Single-residue changes in a minibinder against ribonuclease VapC

The target was ribonuclease VapC from Hyphomicrobiales. The binding site spanned strands, loops and parts of helices, and presented both hydrophobic and charged side chains.

Target sequence: MVIDTSAVVAILRSEPEAPRLERALVSDPIRLIPATCVLEARMVLVSRRGEHALAEIDLWLRKIEADIIPVDSELVDLATQGWLTYGKGHHPAPMNFADCLSYALAKRADEPLLFVGKDFSQTDIEAA

Starting design, a helical minibinder of 88 residues: MIERQRRAFRRLKEAAREDPEFRRHFERVVRLAVGEEAAEAFRRKVESDDESFFAFAFAAMYEIKKKARKDEAFADFFAEKVVKPAAA

Predicted starting complex, target first:
Amino acid sequence: MVIDTSAVVAILRSEPEAPRLERALVSDPIRLIPATCVLEARMVLVSRRGEHALAEIDLWLRKIEADIIPVDSELVDLATQGWLTYGKGHHPAPMNFADCLSYALAKRADEPLLFVGKDFSQTDIEAA
Amino acid sequence: MIERQRRAFRRLKEAAREDPEFRRHFERVVRLAVGEEAAEAFRRKVESDDESFFAFAFAAMYEIKKKARKDEAFADFFAEKVVKPAAA
């Protein structure tokens, strides 16, 4: 699976969907996260809990053995296609910058996406 | 298939070749999620070249993850007997 920022935040904040998300993670041998989603999750959690959240995120990523995927030109090309299809067509609720990279990684890897909310529900990506 | 997925499937292949109990559990997961014909193919593919195993495992994993989303007991068995041991 590919892990979106929304899933990371939901788990580490113990939101109502956290048990479902954690079950999906432990039953998949493949756990990919875009490097941009790691940064976005850090920014969200530090803003809410302070800098001690950095250690919590890092420990959790190691615990689940998540593979952090760098941004390369191929991923950017796929993210651009995703943005042209699902980003611009619906102001005020387009895919944001990080959503386009989560989408792109799920397309490149042919993997389901783990997320919370509606951001990907109108896309061609399978929900994990 | 990206290199990180290949690495995960290589770990699964190596574990299945080295540990007969792990291999039986993984074969059972394939049988339950995909079917008997796929379980027979698994026994051959574990002994084949890496790329042949990776193509098989990628296709099988799609069905395994679909079943795990719908069947809690299957998801628990897959997590405890295949996913966790292969990560060690």
């Amino acid at each position: 699976m590919v892990i979106d920022t929304s899933a990371v935040v939901a788990i580490l904040r113990s939101e109502p969907e956290a048990p479902r998300l954690e079950r999906a993670l432990v039953s998949d041998p493949i756990r990919l996260i875009p490097a941009t989603c790691v940064l976005e999750a850090r920014m969200v959690l530090v803003s809410r809990r302070g800098e001690h959240a950095l250690a919590e995120i890092d420990l959790w990523l190691r615990k689940i053995e998540a593979d952090i995927i760098p941004v390369d030109s191929e991923l950017v090309d796929l993210a651009t296609q995703g943005w042209l299809t699902y980003g611009k067509g619906h102001h005020p609720a387009p895919m944001n910058f990080a959503d386009c990279l989560s989408y792109a990684l799920a397309k490149r890897a042919d993997e389901p996406l783990l997320f919370v909310g509606k951001d990907f529900s109108q896309t061609d990506i399978e929900a994990a | 298939m990206i290199e990180r997925q290949r690495r995960a499937f290589r770990r699964l292949k190596e574990a299945a070749r080295e540990d007969p109990e792990f291999r039986r559990h993984f074969e059972r997961v394939v049988r339950l999620a995909v079917g008997e014909e796929a379980a027979e193919a698994f026994r051959r593919k574990v002994e084949s070249d890496d790329e042949s195993f990776f193509a098989f495992a990628f296709a099988a994993m799609y069905e395994i993850k679909k079943k795990a989303r719908k069947d809690e007991a299957f998801a628990d068995f897959f997590a405890e007997k295949v996913v966790k041991p292969a990560a060690a």

All structures and effects on binding were computed rather than measured, and may not hold in an experiment. Each round made one change to the working design, the best variant up to that point, and was judged against it.

1. I2T replaced a loop isoleucine near the binder's N terminus that lay against target R108 and A109. The change was predicted to be strongly damaging and was dropped. No bound arrangement could be modelled with confidence, so the cause was uncertain, but the smaller, more polar threonine may have offered too little hydrophobic surface.

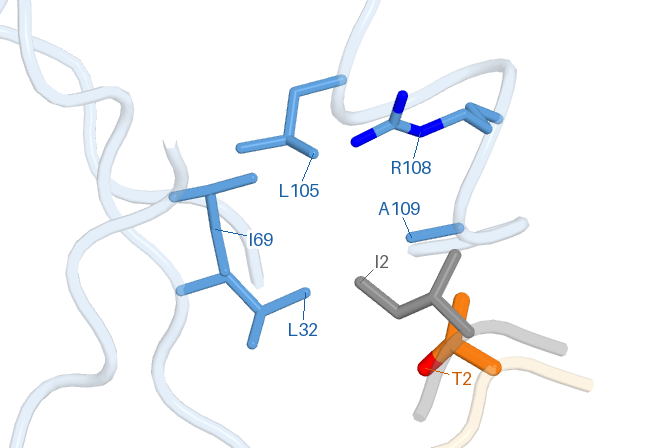
I2T beside target L32, R108 and A109, with the old side chain in gray, the new one in orange and target residues in blue. Only one of the repeated predictions is pictured each time, with dashes for its possible hydrogen bonds; the text follows the consensus of the predictions, so the two can differ.

2. A68L enlarged an alanine in binder helix 4 that only grazed target S27. Leucine was predicted to be severely damaging, and alanine stayed. The variant could not be placed reliably on the target; possibly there was no room for a larger side chain.

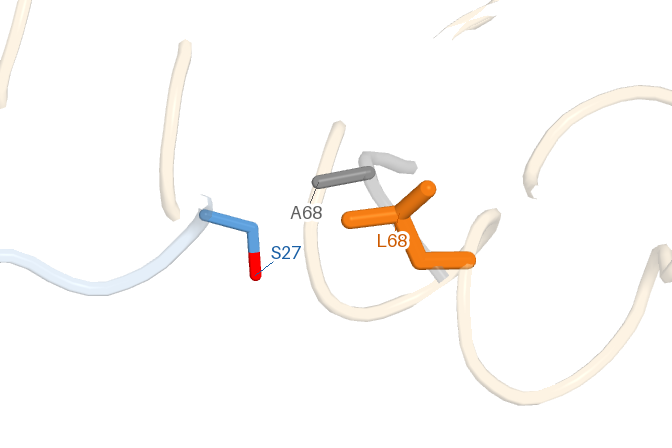
A68L beside target S27.

3. A8I changed an alanine in binder helix 1 that rested on target I30. Predicted to be highly advantageous, it entered the working design. Isoleucine reached both target P29 and I30, while binder L12 lost contact with P29 and binder E72 with target R23. The branched side chain probably covered this hydrophobic patch more fully than a methyl group could.

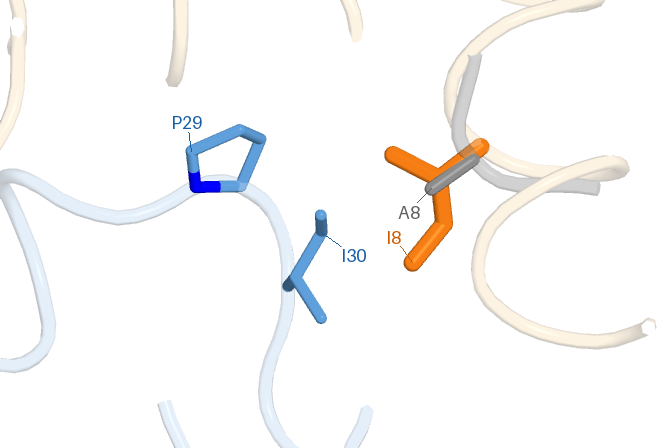
A8I with target P29 and I30.

4. Y62K replaced a tyrosine in binder helix 4 that hydrogen-bonded to target E126. This change was predicted to be advantageous and was carried forward with A8I. Lysine formed a salt bridge with target D110, and binder E72 regained its pairing with target R23. A positive charge plausibly suited this acidic part of the site better than a neutral ring.

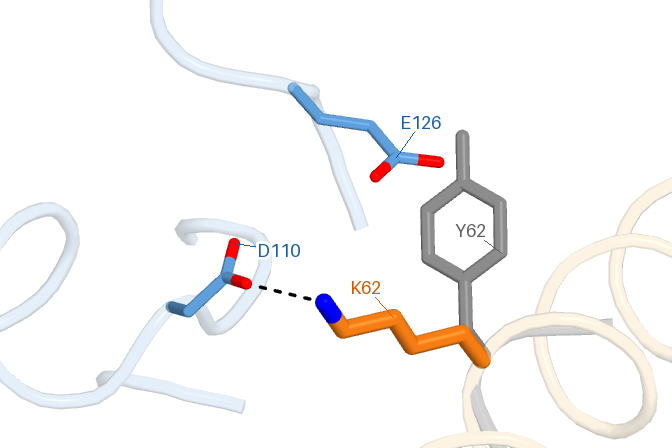
Y62K with target D110 and E126.

5. I8F put an aromatic ring in place of the binder isoleucine covering target P29 and I30. The predicted effect was strongly damaging, so isoleucine remained. Phenylalanine touched the same two residues, but binder F9 lost contact with I30, binder M61 lost P29, and binder R4 shifted. The ring may have been too bulky to let its neighbours settle.

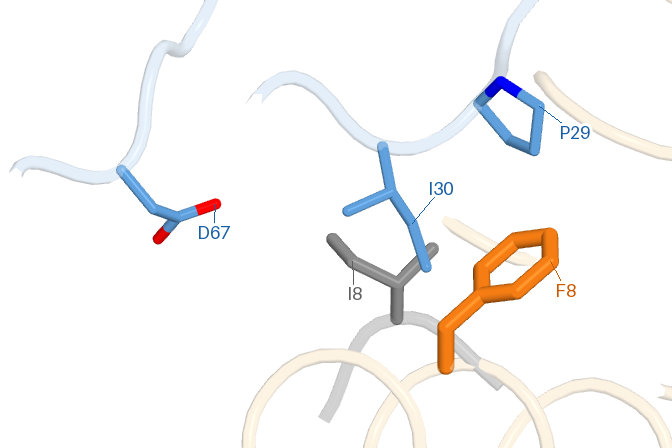
I8F with target P29, I30 and D67.

6. I2K introduced a charge where the binder's isoleucine now touched target L32, R108 and A109. It was predicted to be very damaging and was discarded. Lysine made a salt bridge with target E74 but left L32 and A109 and lay against the like-charged R108. Together with I2T, this suggested a need for hydrophobic packing here, with repulsion perhaps adding to the cost.

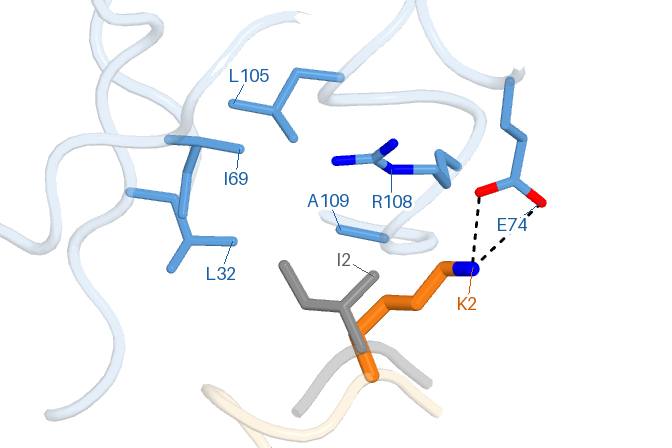
I2K among target L32, E74, R108 and A109.

7. I8N exchanged the binder isoleucine on target P29 and I30 for a polar residue of similar size. Asparagine was predicted to be damaging and was not kept. It touched I30 but no longer P29. Across the four residues seen at this position, the patch appeared to prefer a nonpolar side chain larger than alanine and smaller than phenylalanine.

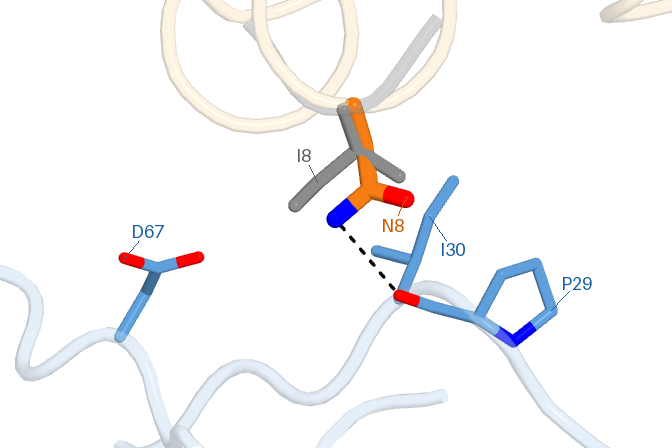
I8N with target P29, I30 and D67.

8. A75R lengthened an alanine in binder helix 5 that lightly brushed target S27. The change was predicted to be tolerated, without gain, and the working design stood. Arginine packed against S27, as did binder A79, but came near the positive target R23, which lost its pairing with binder E72. Added packing and poorer electrostatics may have cancelled out.

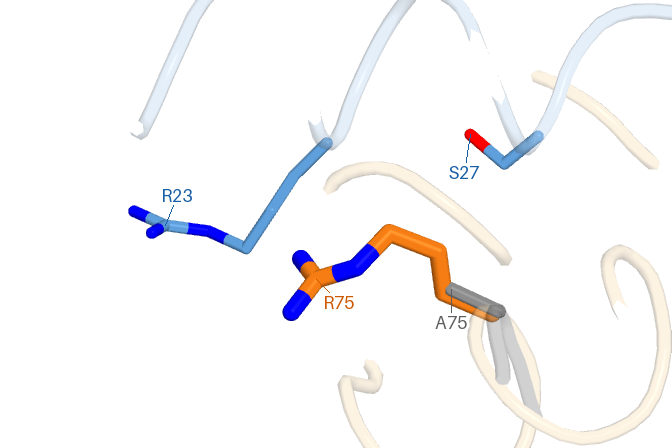
A75R near target R23 and S27.

9. D76E extended by one methylene an aspartate in binder helix 5 that formed a salt bridge with target R23. The predicted effect was neutral, and aspartate was retained. Glutamate made no lasting target contact and binder E72 also left R23, while the backbone of binder A75 gained a hydrogen bond to target S27. The salt bridges to R23 seemed to contribute little.

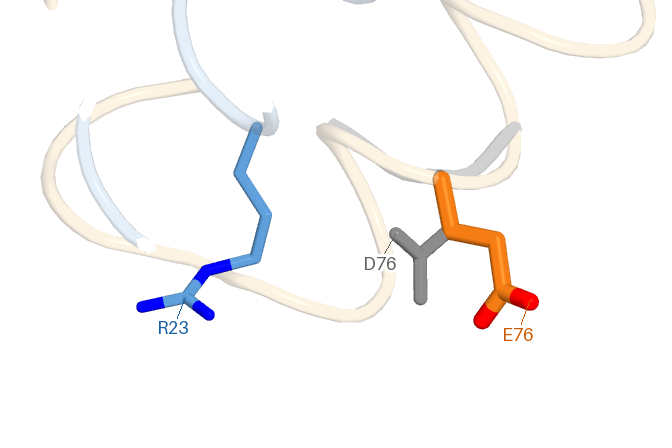
D76E near target R23.

10. K66A shortened a lysine in binder helix 4 that scarcely reached target E126. Alanine was predicted to be tolerated but no better, and was not adopted. It had no stable contact with the target, and binder E72 again parted from target R23. The lysine was probably too peripheral to matter much.

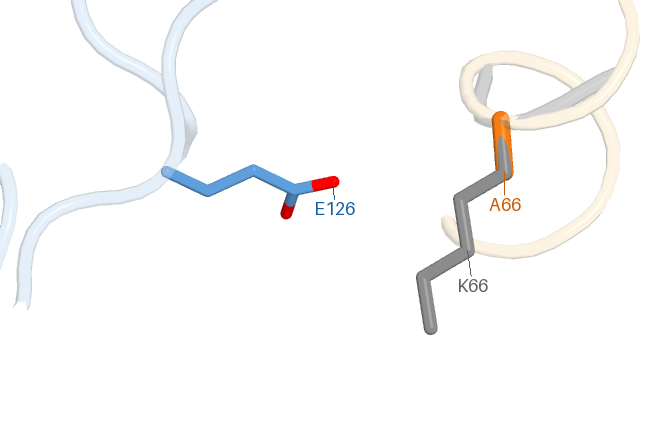
K66A near target E126.

11. D76I removed the binder charge that paired with target R23 and substituted a hydrophobic side chain. It was predicted to make essentially no difference, leaving the working design unchanged. Isoleucine found no steady partner on the target, and the backbone of binder A75 hydrogen-bonded to target S27. As with D76E, the aspartate's salt bridge appeared dispensable.

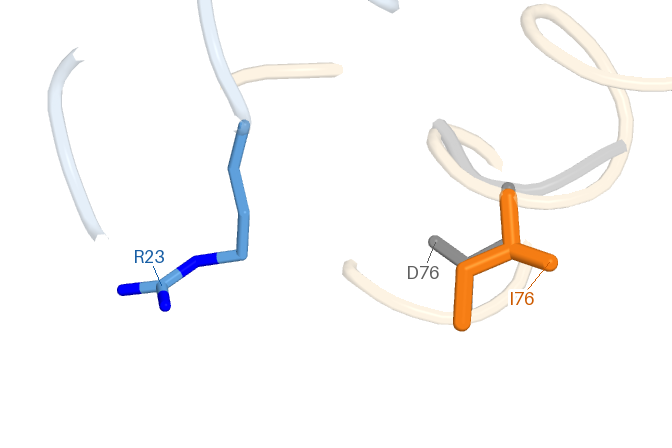
D76I near target R23.

12. K65Y replaced a lysine in binder helix 4 that lay against target D28 and formed salt bridges with both D28 and target E111. Tyrosine was predicted to be severely damaging and was rejected. No dependable model of the complex resulted. A bulky neutral ring presumably could not stand in for a positive charge between two carboxylates.

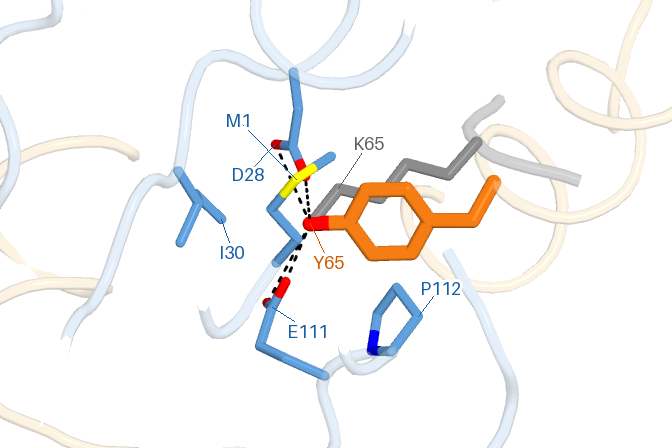
K65Y among target M1, D28, I30, E111 and P112.

13. F58K changed a phenylalanine in binder helix 4 that leaned on target D110. Predicted to be tolerated with no net benefit, it was not carried forward. Lysine kept that packing, hydrogen-bonded to the backbone of target A109 and D110, and formed a salt bridge with target E111, while binder E72 lost target R23. The contacts alone did not explain the lack of gain; the cost of desolvating the charge may have offset them.

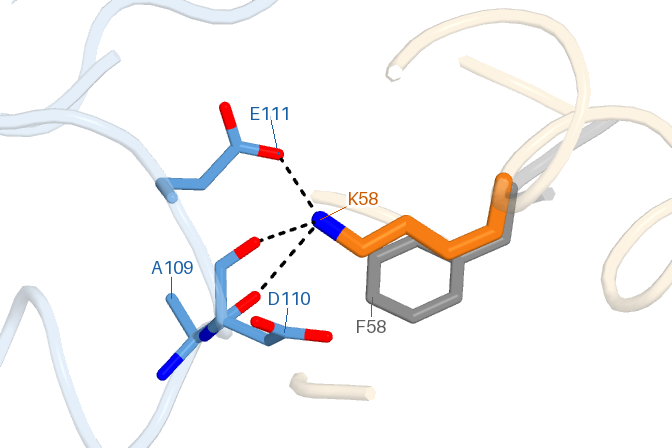
F58K with target A109, D110 and E111.

14. Q5Y replaced a glutamine in binder helix 1 that touched target I30 and A109 and hydrogen-bonded to the A109 backbone and target E111. The change was predicted to be highly damaging, and glutamine stayed. Tyrosine kept the I30 and E111 contacts but lost both to A109, and binder I2, R4 and F9 each lost a packing partner. The ring likely could not reproduce the amide's fit and disturbed nearby residues.

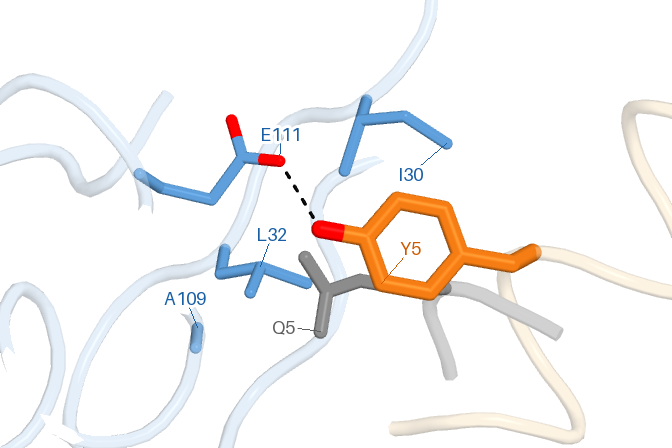
Q5Y with target I30, L32, A109 and E111.

15. V83H altered a valine in binder helix 5 that sat on target D28 and P29. Histidine was predicted to be strongly damaging and was set aside. It still touched P29 and gained a hydrogen bond to target R31, but lost D28. A compact nonpolar side chain seemed to fit this loop better than a polar ring.

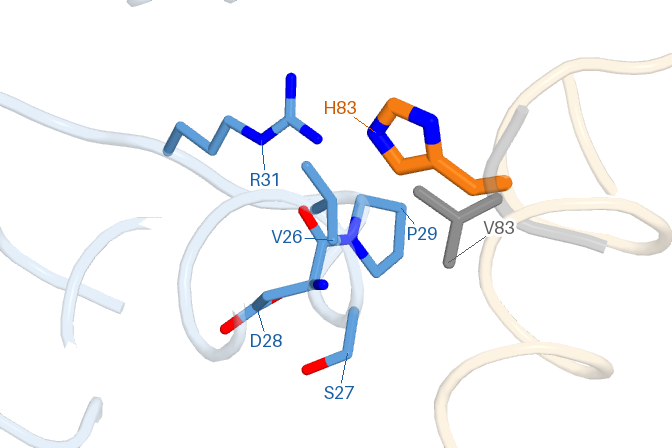
V83H with target S27, D28, P29 and R31.

16. R69M replaced an arginine in binder helix 4 that formed a salt bridge with target E126 and rested on target A128. With a damaging effect predicted, arginine was kept. Methionine preserved the A128 contact only, suggesting that the charge pair accounted for the difference, although the link between binder E72 and target R23 was also lost.

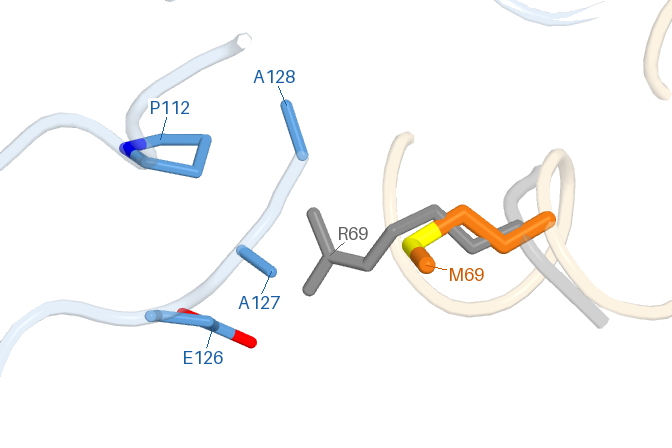
R69M with target P112, E126, A127 and A128.

17. R4P changed an arginine at the start of binder helix 1 that lay across target D67 and I69 and formed a salt bridge with D67. Proline was predicted to be advantageous and joined the working design. It packed against target L32 and D67, while binder R7 still supplied a salt bridge to D67. Proline is well accommodated in the first turn of a helix, and may have stiffened this end while giving L32 a nonpolar partner.

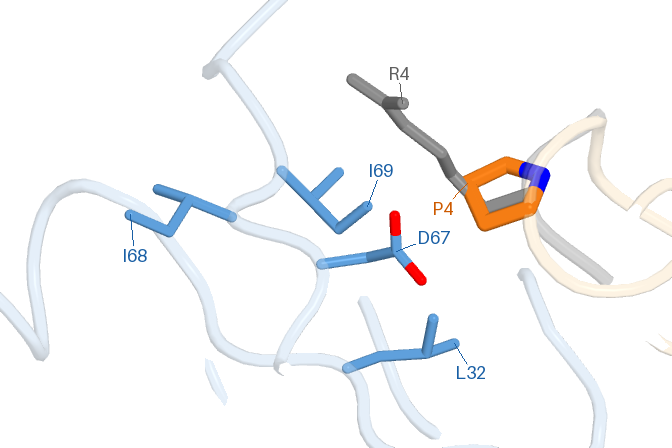
R4P with target L32, D67, I68 and I69.

The best design overall carried R4P/A8I/Y62K, a combination predicted to be highly advantageous relative to the start, and its interface was modelled with confidence.

Final sequence: MIEPQRRIFRRLKEAAREDPEFRRHFERVVRLAVGEEAAEAFRRKVESDDESFFAFAFAAMKEIKKKARKDEAFADFFAEKVVKPAAA

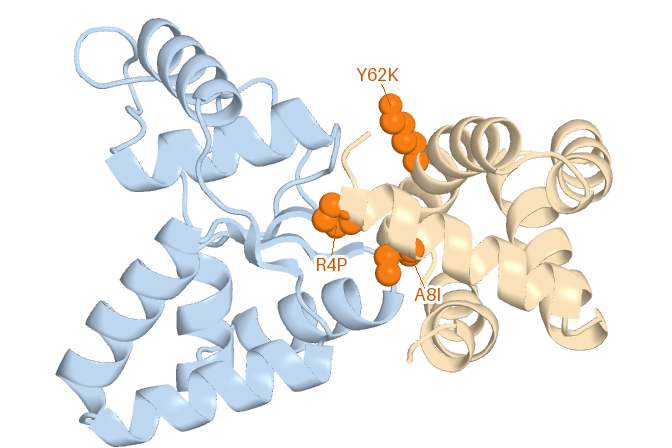
The final complex, with the target in pale blue, the binder in pale orange and the R4P/A8I/Y62K side chains as orange spheres.

The predictions favored a binder that combined closely fitted hydrophobic contacts with positive charges facing the target's acidic loops. Target P29 and I30 were covered by binder I8, F9, M61, F78 and V83, with a medium aliphatic side chain preferred at position 8 and a compact one at 83. Near target L32 and A109, the favored binder residues were a hydrophobic I2, a proline at 4 and a hydrogen-bonding Q5. Basic side chains were favored at binder positions 62, 65 and 69, opposite target D110, the D28 and E111 pair, and E126, respectively.

The changes tried at binder positions 58, 66, 75 and 76 had little predicted effect, and contacts with target R23 appeared optional. The predictions argued against aromatic rings at binder positions 5, 8, 65 and 83, polar residues at 2 and 8, added bulk at 68, and loss of the charge at 69.